# Mutating a minibinder against ribosome-binding factor A

The target was ribosome-binding factor A from a Gemmatimonadota bacterium.

Target sequence: MPHRYRRADRVDALLKQEIARVMREEVKDPRVGFATVMDVASSPDLRHARIYVSVMGTETEKEETLSALRSASGFVRARVGEEITLKHLPELHFELDRSLEKAARIDAILGGRRTPDPSEE

Starting binder: SLEERGKEEAREILKRYGYDTEEELGKILLKIFAEQFLTVFLKIEKDPKNYPLYDERLKRIEDFIKRLKQ

Predicted starting complex, target first:
Amino acid sequence: MPHRYRRADRVDALLKQEIARVMREEVKDPRVGFATVMDVASSPDLRHARIYVSVMGTETEKEETLSALRSASGFVRARVGEEITLKHLPELHFELDRSLEKAARIDAILGGRRTPDPSEE
Amino acid sequence: SLEERGKEEAREILKRYGYDTEEELGKILLKIFAEQFLTVFLKIEKDPKNYPLYDERLKRIEDFIKRLKQ
């Protein structure tokens, strides 16, 4: 694996910690409170970072939370910049993380006969 | 610490609802729920008037689990 990949991982880990803290402690929109930062993927030049969030809620609530995060992205970036010294502070792009949904689907397949089925009683 | 307390709360709920925290789904749920509890505990520490948030967040987590099992 290329060493460039590992350096981005270190920056991504730092961003992940600080973005999560700002979202938890400083963003006032209550819709954000149900979001969890799952992963951060910065571009190699550190001008952009994708922030993958899992949202505890319905699909409508997920989209509302994502919209709130996108509206707050400049605020979050500014607050992160006060705590982190980077040569370039990236623009933040929030996306939905679906790893929970994927894992739940796999879990259902592995337990297939016990998945709810109205005819199985 | 409050972080460790949040993890303990999340493990108890996952055990109650039959999730194995060594499996992929259980690991994801542990991360999500532990951070939800940490958020609540930090708010209560900052302002004790937030003490009702614990029961409210617990109910939301339980409703979410019920939705996953459907």

All structures and binding effects described here were computational predictions, not measurements.

## Candidate 1: p.Leu25Trp/p.Phe33Val/p.Arg60Lys/p.Arg67Leu

The starting binder served as the first template, the design on which mutations were made. Its Leu25 lay against target Ala103, Ala104 and Asp107, and its Phe33 against target Met56. Binder Arg60 hydrogen-bonded to the Met56 backbone and paired with target Glu61, while binder Arg67 grazed target Gly57.

When we introduced these four mutations, what we saw was much looser predicted binding. The tryptophan added target Leu100, but the valine and leucine found no steady partner, and the lysine kept the salt bridge without the backbone bond. No single mutation could be blamed, and the template stayed.

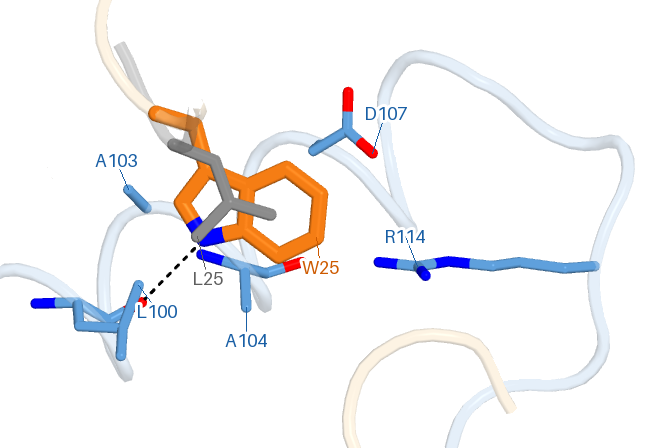
Binder p.Leu25Trp near target Leu100, Ala103, Ala104 and Asp107, with the old side chain gray, the new one orange and target residues blue. These views use one predicted model apiece and draw its polar contacts as dashes; the description keeps to bonds found in a majority of the models.

## Candidate 2: p.Leu25Phe/p.Lys31Tyr/p.Arg57Tyr/p.Phe64Thr

On the binder's second helix, Leu25 faced the target helix around Ala103, and Lys31 touched target Met38 near the like charge of target Lys16. On its third helix, Arg57 rested on target Phe34, and Phe64 on target Met56 and Leu100.

With these mutations, the binder appeared in the model to hold the target more tightly, and it became the template. Its Phe25 also reached target Leu100, and its Tyr31 and Tyr57 hydrogen-bonded to the backbones of target Val37 and Gly33, respectively. Added packing, backbone bonds and relief of repulsion probably outweighed the contacts given up by the small threonine.

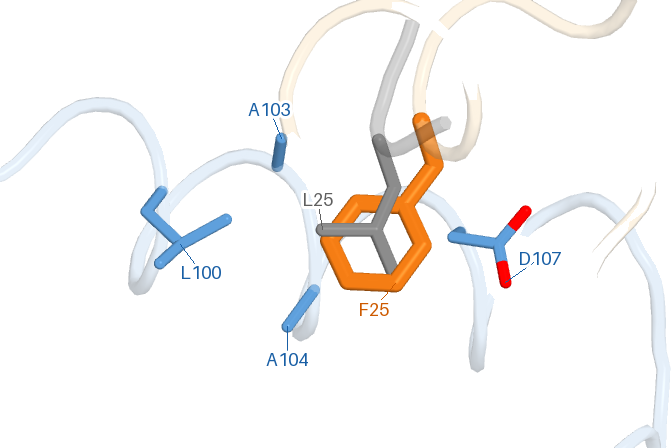
Binder p.Leu25Phe beside target Leu100, Ala103, Ala104 and Asp107.

## Candidate 3: p.Leu38Trp/p.Arg60Lys

Binder Leu38 leaned on target Arg24, and binder Arg60 spanned target Phe34, Met56 and Glu61. Given this pair of mutations, the model expected essentially unaltered binding, so the template stood.

The tryptophan found no partner beyond the same arginine. The lysine lost the bond to the target Met56 backbone but preserved the packing and salt bridge, suggesting that a long, positive side chain sufficed there.

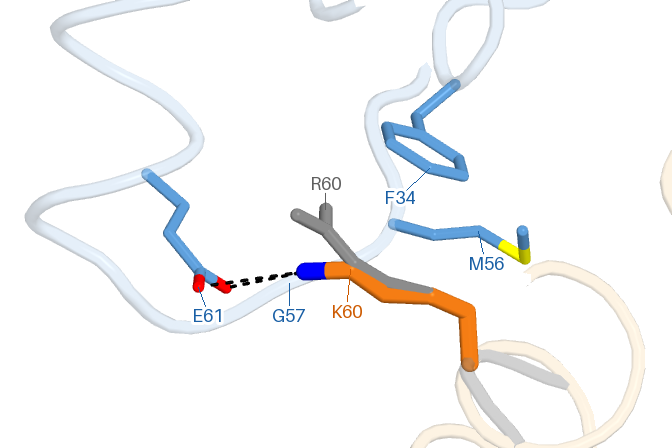
Binder p.Arg60Lys among target Phe34, Met56, Gly57 and Glu61.

## Candidate 4: p.Phe25Trp/p.Thr39Gln

Binder Phe25 covered target Leu100, Ala103, Ala104 and Asp107, and binder Thr39 touched target Arg24. Introducing both mutations gave looser predicted binding, and neither was kept.

The glutamine bonded to the target Gly33 backbone, but target Arg24 lost its contacts with binder Glu35 and Leu38. The tryptophan let go of target Leu100 and Ala104. Either larger side chain may have disturbed the local fit.

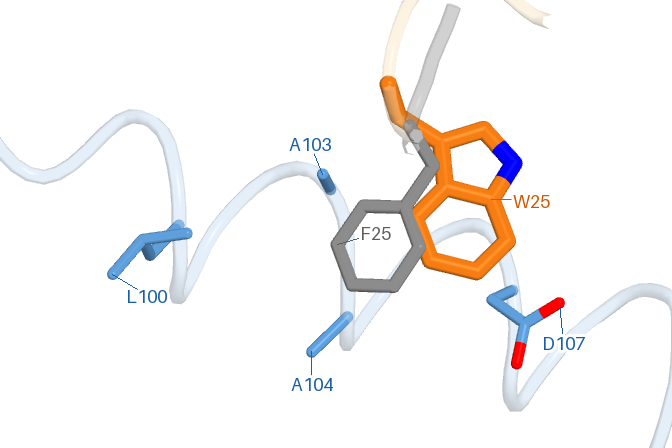
Binder p.Phe25Trp beside target Leu100, Ala103, Ala104 and Asp107.

## Candidate 5: p.Lys46Ile/p.Tyr57Phe

Binder Lys46 only brushed target Glu25, whereas binder Tyr57 lay on target Phe34 and bonded to the neighbouring Gly33 backbone. With these mutations, the binder was predicted to bind far less tightly, and the template was retained.

The isoleucine settled against target Glu25, and the phenylalanine against target Phe34 and Met56. However, target Gly33 lost its hydrogen bonds to both binder position 57 and binder Gln36. Removing the tyrosine hydroxyl plausibly undid a small polar network.

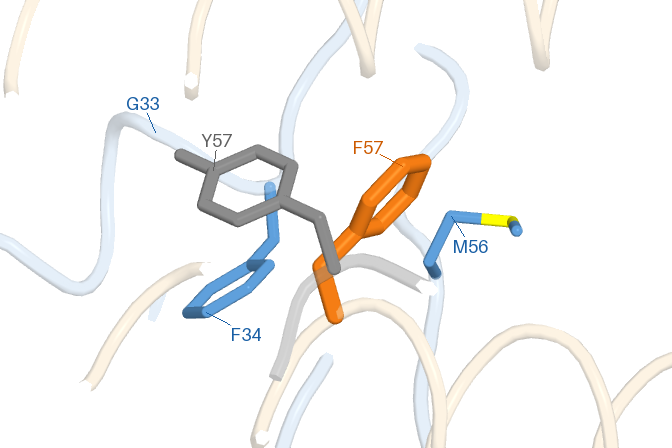
Binder p.Tyr57Phe near target Gly33, Phe34 and Met56.

## Candidate 6: p.Ile28Val/p.Leu68Lys

Binder Ile28 and Leu68 converged from separate helices on target Leu100, and the latter also met target Ala104. Given the two mutations, the model expected greatly diminished binding, so both were dropped.

The shorter valine scarcely reached the target, and the lysine made no lasting contact. This nonpolar patch probably suffered from thinner packing, a nearby charge, or both.

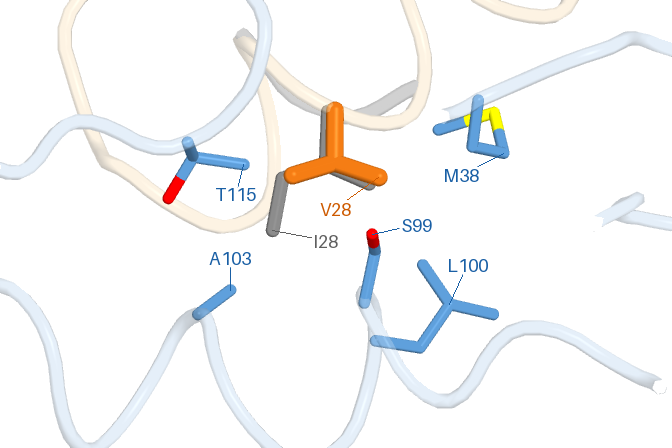
Binder p.Ile28Val near target Met38, Ser99, Leu100 and Ala103, with the old binder laid onto the new pose.

## Candidate 7: p.Phe25Leu/p.Tyr31Lys/p.Tyr57Arg/p.Ile61Phe

Three reversions removed the binder rings lying on target Leu100, Met38 and Phe34, and the fourth mutation enlarged binder Ile61, which touched target Met56. When we introduced them, predicted binding loosened, leaving the template in place.

The new phenylalanine still met target Met56, and the arginine kept a bond to target Gly33. But the leucine missed target Leu100, and the lysine traded the target Val37 backbone bond for proximity to target Lys16, a likely source of repulsion.

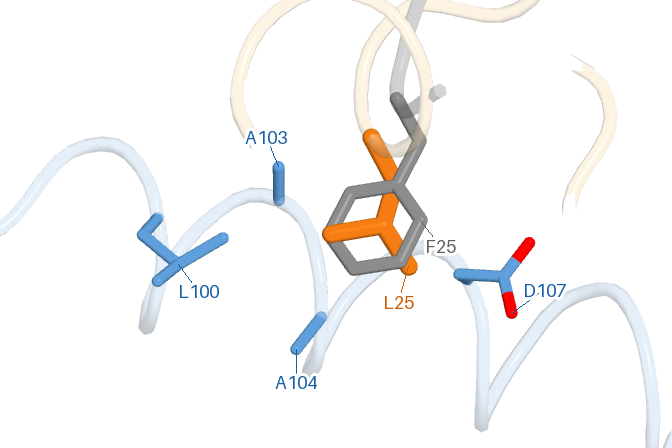
Binder p.Phe25Leu beside target Leu100, Ala103, Ala104 and Asp107.

## Candidate 8: p.Leu29Asn/p.Leu38Ile/p.Leu42Glu/p.Glu56Pro

Binder Leu29 touched target Leu100, binder Leu38 and Leu42 lay along target Arg24, and binder Glu56 met target Phe34. With these mutations, the modelled binder appeared to bind much less tightly and was set aside.

The complex could not be placed reliably, so contacts offered no explanation. A proline within the third helix and two polar replacements for leucines were reasonable suspects.

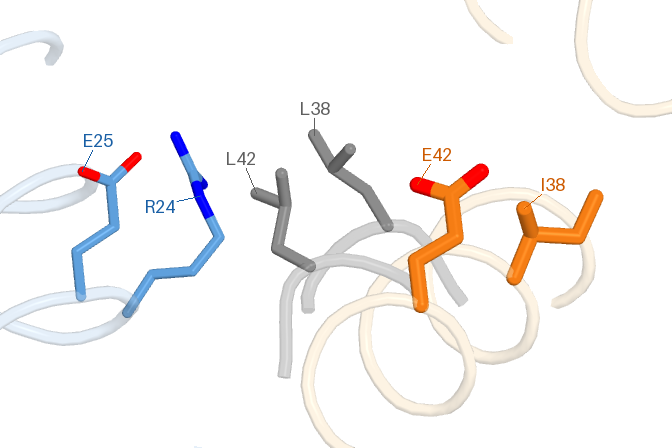
Binder p.Leu42Glu/p.Leu38Ile near target Arg24 and Glu25, with the variant laid onto the earlier design's pose.

## Candidate 9: p.Ile32Met/p.Glu35Asn/p.Tyr57Phe/p.Leu68Ile

Binder Ile32 sat among target Thr36, Met38 and Leu100, and binder Glu35 formed a salt bridge with target Arg24. Binder Tyr57 held target Gly33 and Phe34, and binder Leu68 met target Leu100 and Ala104. Given these mutations, expected binding was sharply diminished, and none was carried forward.

The methionine exchanged target Thr36 for Ser54, the neutral asparagine lost the salt bridge, the phenylalanine touched only target Met56, and the isoleucine only target Ala104. Several losses probably added up.

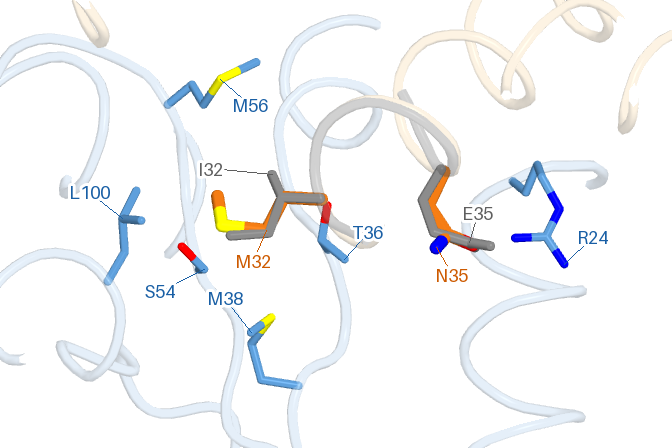
Binder p.Ile32Met/p.Glu35Asn among target Arg24, Thr36, Met38, Ser54 and Leu100.

## Candidate 10: p.Leu29Ile/p.Tyr31Lys/p.Lys43Arg/p.Glu56Trp

Binder Leu29 touched target Leu100, and binder Tyr31 lay along the target strand from Thr36 to Met38. Binder Lys43 grazed target Arg24, and binder Glu56 met target Phe34. Introducing this set gave far looser predicted binding, and the template stayed.

The isoleucine kept its partner, the arginine bonded to the backbones of target Met23, Val27 and Lys28, and the tryptophan added target Pro30. These gains apparently could not offset a lysine beside target Lys16, lost strand contacts, and lost bonds from binder Glu35 and Tyr57.

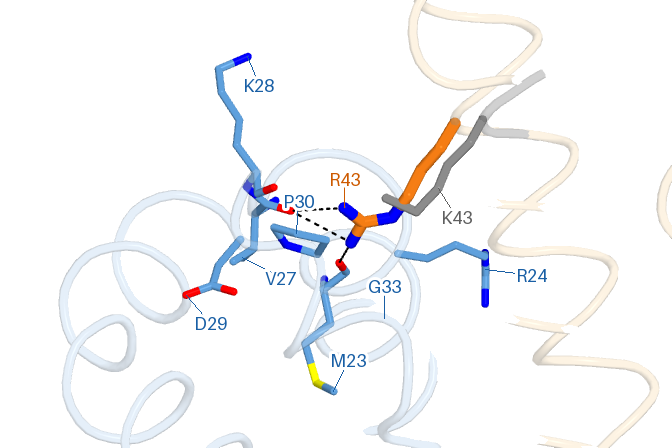
Binder p.Lys43Arg near target Met23, Arg24, Val27 and Lys28.

## Candidate 11: p.Glu35Asp/p.Leu42Val

Binder Glu35 paired with target Arg24 and touched target Thr36, while binder Leu42 rested on the same arginine. With both shortened, the binder was predicted to bind more tightly, and it became the template.

The aspartate kept the salt bridge and added a hydrogen bond to target Thr36, and the valine also reached target Glu25. Binder Tyr31 gained a bond to target Lys16, and binder Thr39 one to target Arg24. Together, the shorter side chains may have let the second helix seat more snugly.

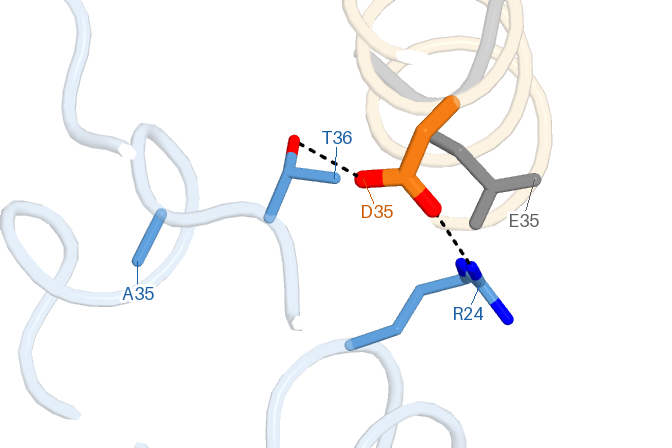
Binder p.Glu35Asp beside target Arg24, Ala35 and Thr36.

## Candidate 12: p.Lys43Asn/p.Lys66Ala

Binder Lys43 skimmed target Arg24 and Gly33, and binder Lys66 had no steady partner. Given these mutations, the model expected roughly unchanged binding, and they were not adopted.

The asparagine bonded to the target Arg24 backbone while binder Thr39 lost its bond to that residue, perhaps an even trade. The alanine remained off the interface.

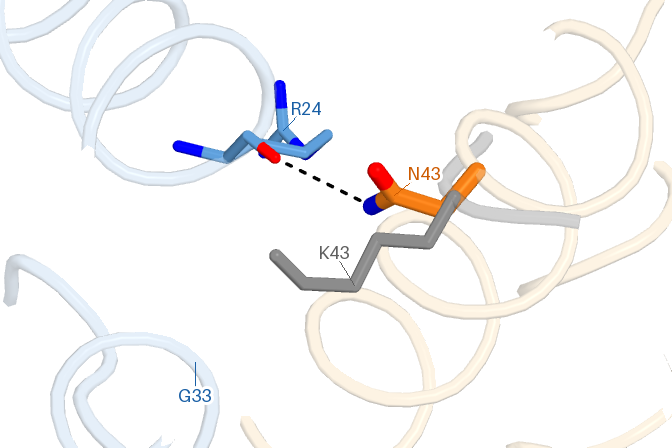
Binder p.Lys43Asn near target Arg24 and Gly33.

## Candidate 13: p.Arg16Lys/p.Tyr19Val/p.Lys46Gln/p.Thr64Tyr

Binder Arg16 and Tyr19 made no consistent target contact, binder Lys46 touched target Glu25, and binder Thr64 hardly reached target Met56 and Gly57. When we introduced the mutations, predicted binding held steady, so the template remained.

The tyrosine lay on target Met56, Gly57 and Leu100 and bonded to target Lys62 and Glu101. The glutamine bonded to the target Glu25 backbone. The contacts did not explain why these additions brought no benefit.

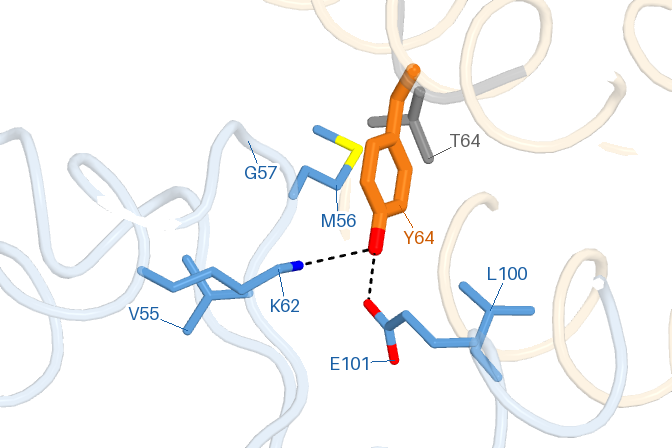
Binder p.Thr64Tyr among target Met56, Gly57, Lys62, Leu100 and Glu101.

## Candidate 14: p.Ile32Phe/p.Leu38Glu

Binder Ile32 fitted against target Met38 and Leu100, and binder Leu38 against target Arg24. With this pair, the binder appeared in the prediction to bind far less tightly, and both mutations were discarded.

The glutamate gained a salt bridge to target Arg24, and the ring touched target Thr36, Ser54, Met56 and Leu100. Yet binder Phe25 lost target Leu100 and binder Phe33 lost target Met56, suggesting that the bulky ring crowded its neighbours.

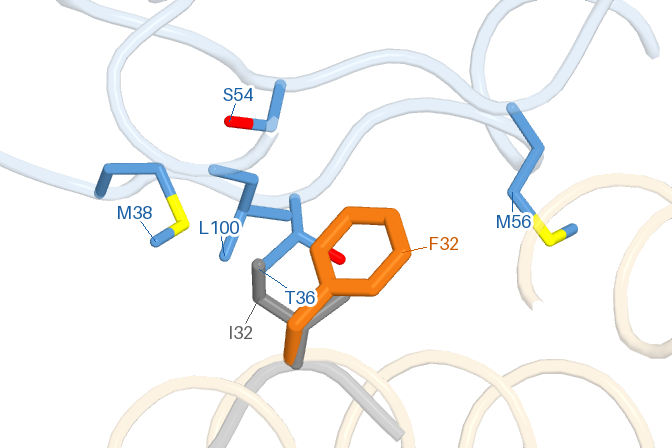
Binder p.Ile32Phe among target Thr36, Met38, Ser54, Met56 and Leu100.

## Candidate 15: p.Tyr19Ile/p.Phe25Leu/p.Arg60Lys/p.Arg67Leu

Binder Tyr19 sat in a loop off the interface, and binder Phe25 covered the target's Leu100 helix. Binder Arg60 engaged target Phe34, Met56 and Glu61, and binder Arg67 touched target Gly57. Given these mutations, expected binding was about the same, and the template stood.

Contacts from these positions to target Leu100, Gly57 and the Met56 backbone disappeared, although the salt bridge survived. Since p.Arg60Lys/p.Arg67Leu was tolerated here, the first candidate's loss more likely arose at binder position 25 or 33.

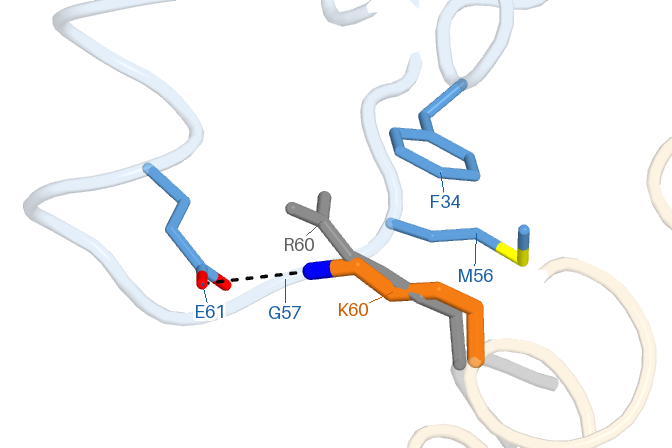
Binder p.Arg60Lys near target Phe34, Met56, Gly57 and Glu61.

## Candidate 16: p.Tyr17Phe/p.Tyr19Trp/p.Tyr31Phe/p.Lys43Ser

Of these binder residues, only Tyr31 engaged the target closely, bonding to target Lys16 and the Val37 backbone. Introducing the four mutations loosened predicted binding, and none was kept.

Binder Phe31 still rested on target Thr36 and Met38 but could make neither bond, while the other replacements made little or no contact. The missing hydroxyl was the likeliest cause, though it was not tested alone.

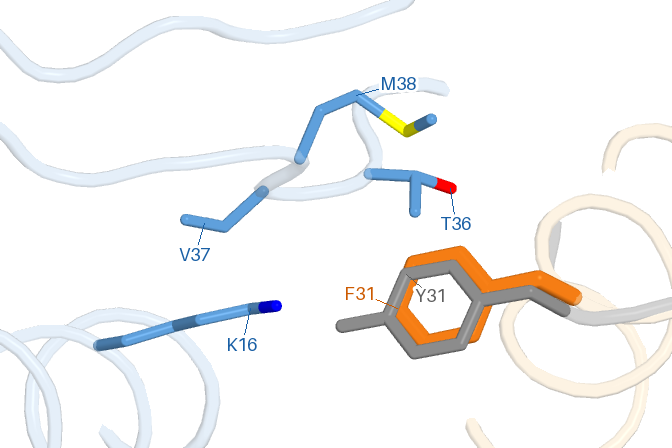
Binder p.Tyr31Phe beside target Lys16, Thr36, Val37 and Met38.

## Candidate 17: p.Asp20Pro/p.Leu38Val/p.Arg67Phe/p.Gln70Glu

Binder loop residues Asp20 and Gln70 had no steady partners, binder Leu38 touched target Arg24, and binder Arg67 met target Gly57. With these mutations, the binder was predicted to bind much less tightly, and the template was unchanged.

The valine kept its partner, and the phenylalanine moved to target Glu101. The binder's unmutated Phe25, Tyr31 and Ile32 lost contacts with target Asp107, Lys16 and Leu100, respectively, hinting at a wider shift of uncertain origin.

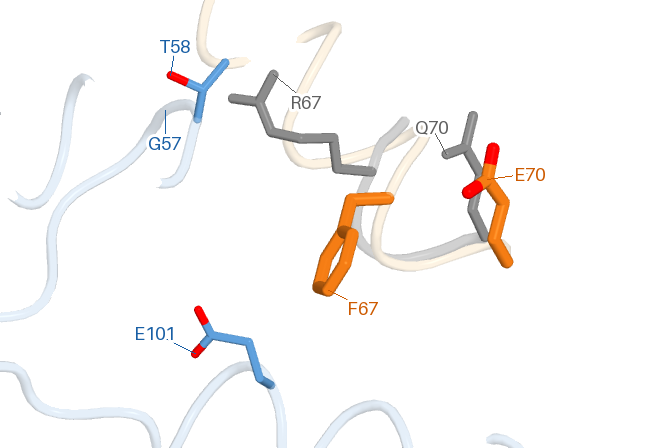
Binder p.Arg67Phe/p.Gln70Glu near target Gly57, Thr58 and Glu101.

## The final design and what the predictions favored

Candidate 11 was the best overall, with a confidently modelled interface and far better predicted binding than the starting binder. It carried p.Leu25Phe/p.Lys31Tyr/p.Glu35Asp/p.Leu42Val/p.Arg57Tyr/p.Phe64Thr.

Final binder: SLEERGKEEAREILKRYGYDTEEEFGKILLYIFADQFLTVFVKIEKDPKNYPLYDEYLKRIEDTIKRLKQ

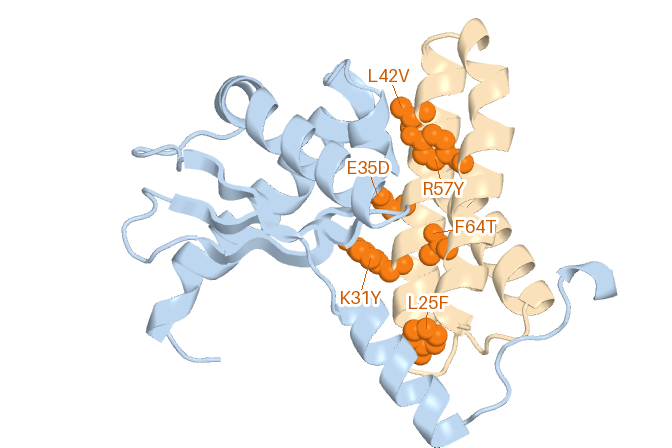
The whole final complex, with the target pale blue, the binder pale orange and side chains that differ from the start as orange spheres.

The predictions favored nonpolar side chains around target Leu100: phenylalanine or leucine at binder position 25, isoleucine at 28 and 32, and leucine at 29 and 68. Binder Phe33 and Ile61 covered target Met56. Tyrosines suited binder positions 31 and 57, probably because each combined ring packing with a bond to the target backbone, supported by binder Gln36. Around target Arg24, the preferred binder combination was a short acid at 35 with Leu38, Thr39 and Val42. Either arginine or lysine at binder position 60 served target Glu61, and binder position 64 accepted threonine or tyrosine.

The predictions disfavored binders with tryptophan at 25, lysine at 31 or 68, phenylalanine in place of either interface tyrosine, a longer or bulkier residue at 32, or new prolines, although each was tried only alongside other mutations. Extra contacts at the rim did not compensate for disturbing the central packing and hydrogen bonds.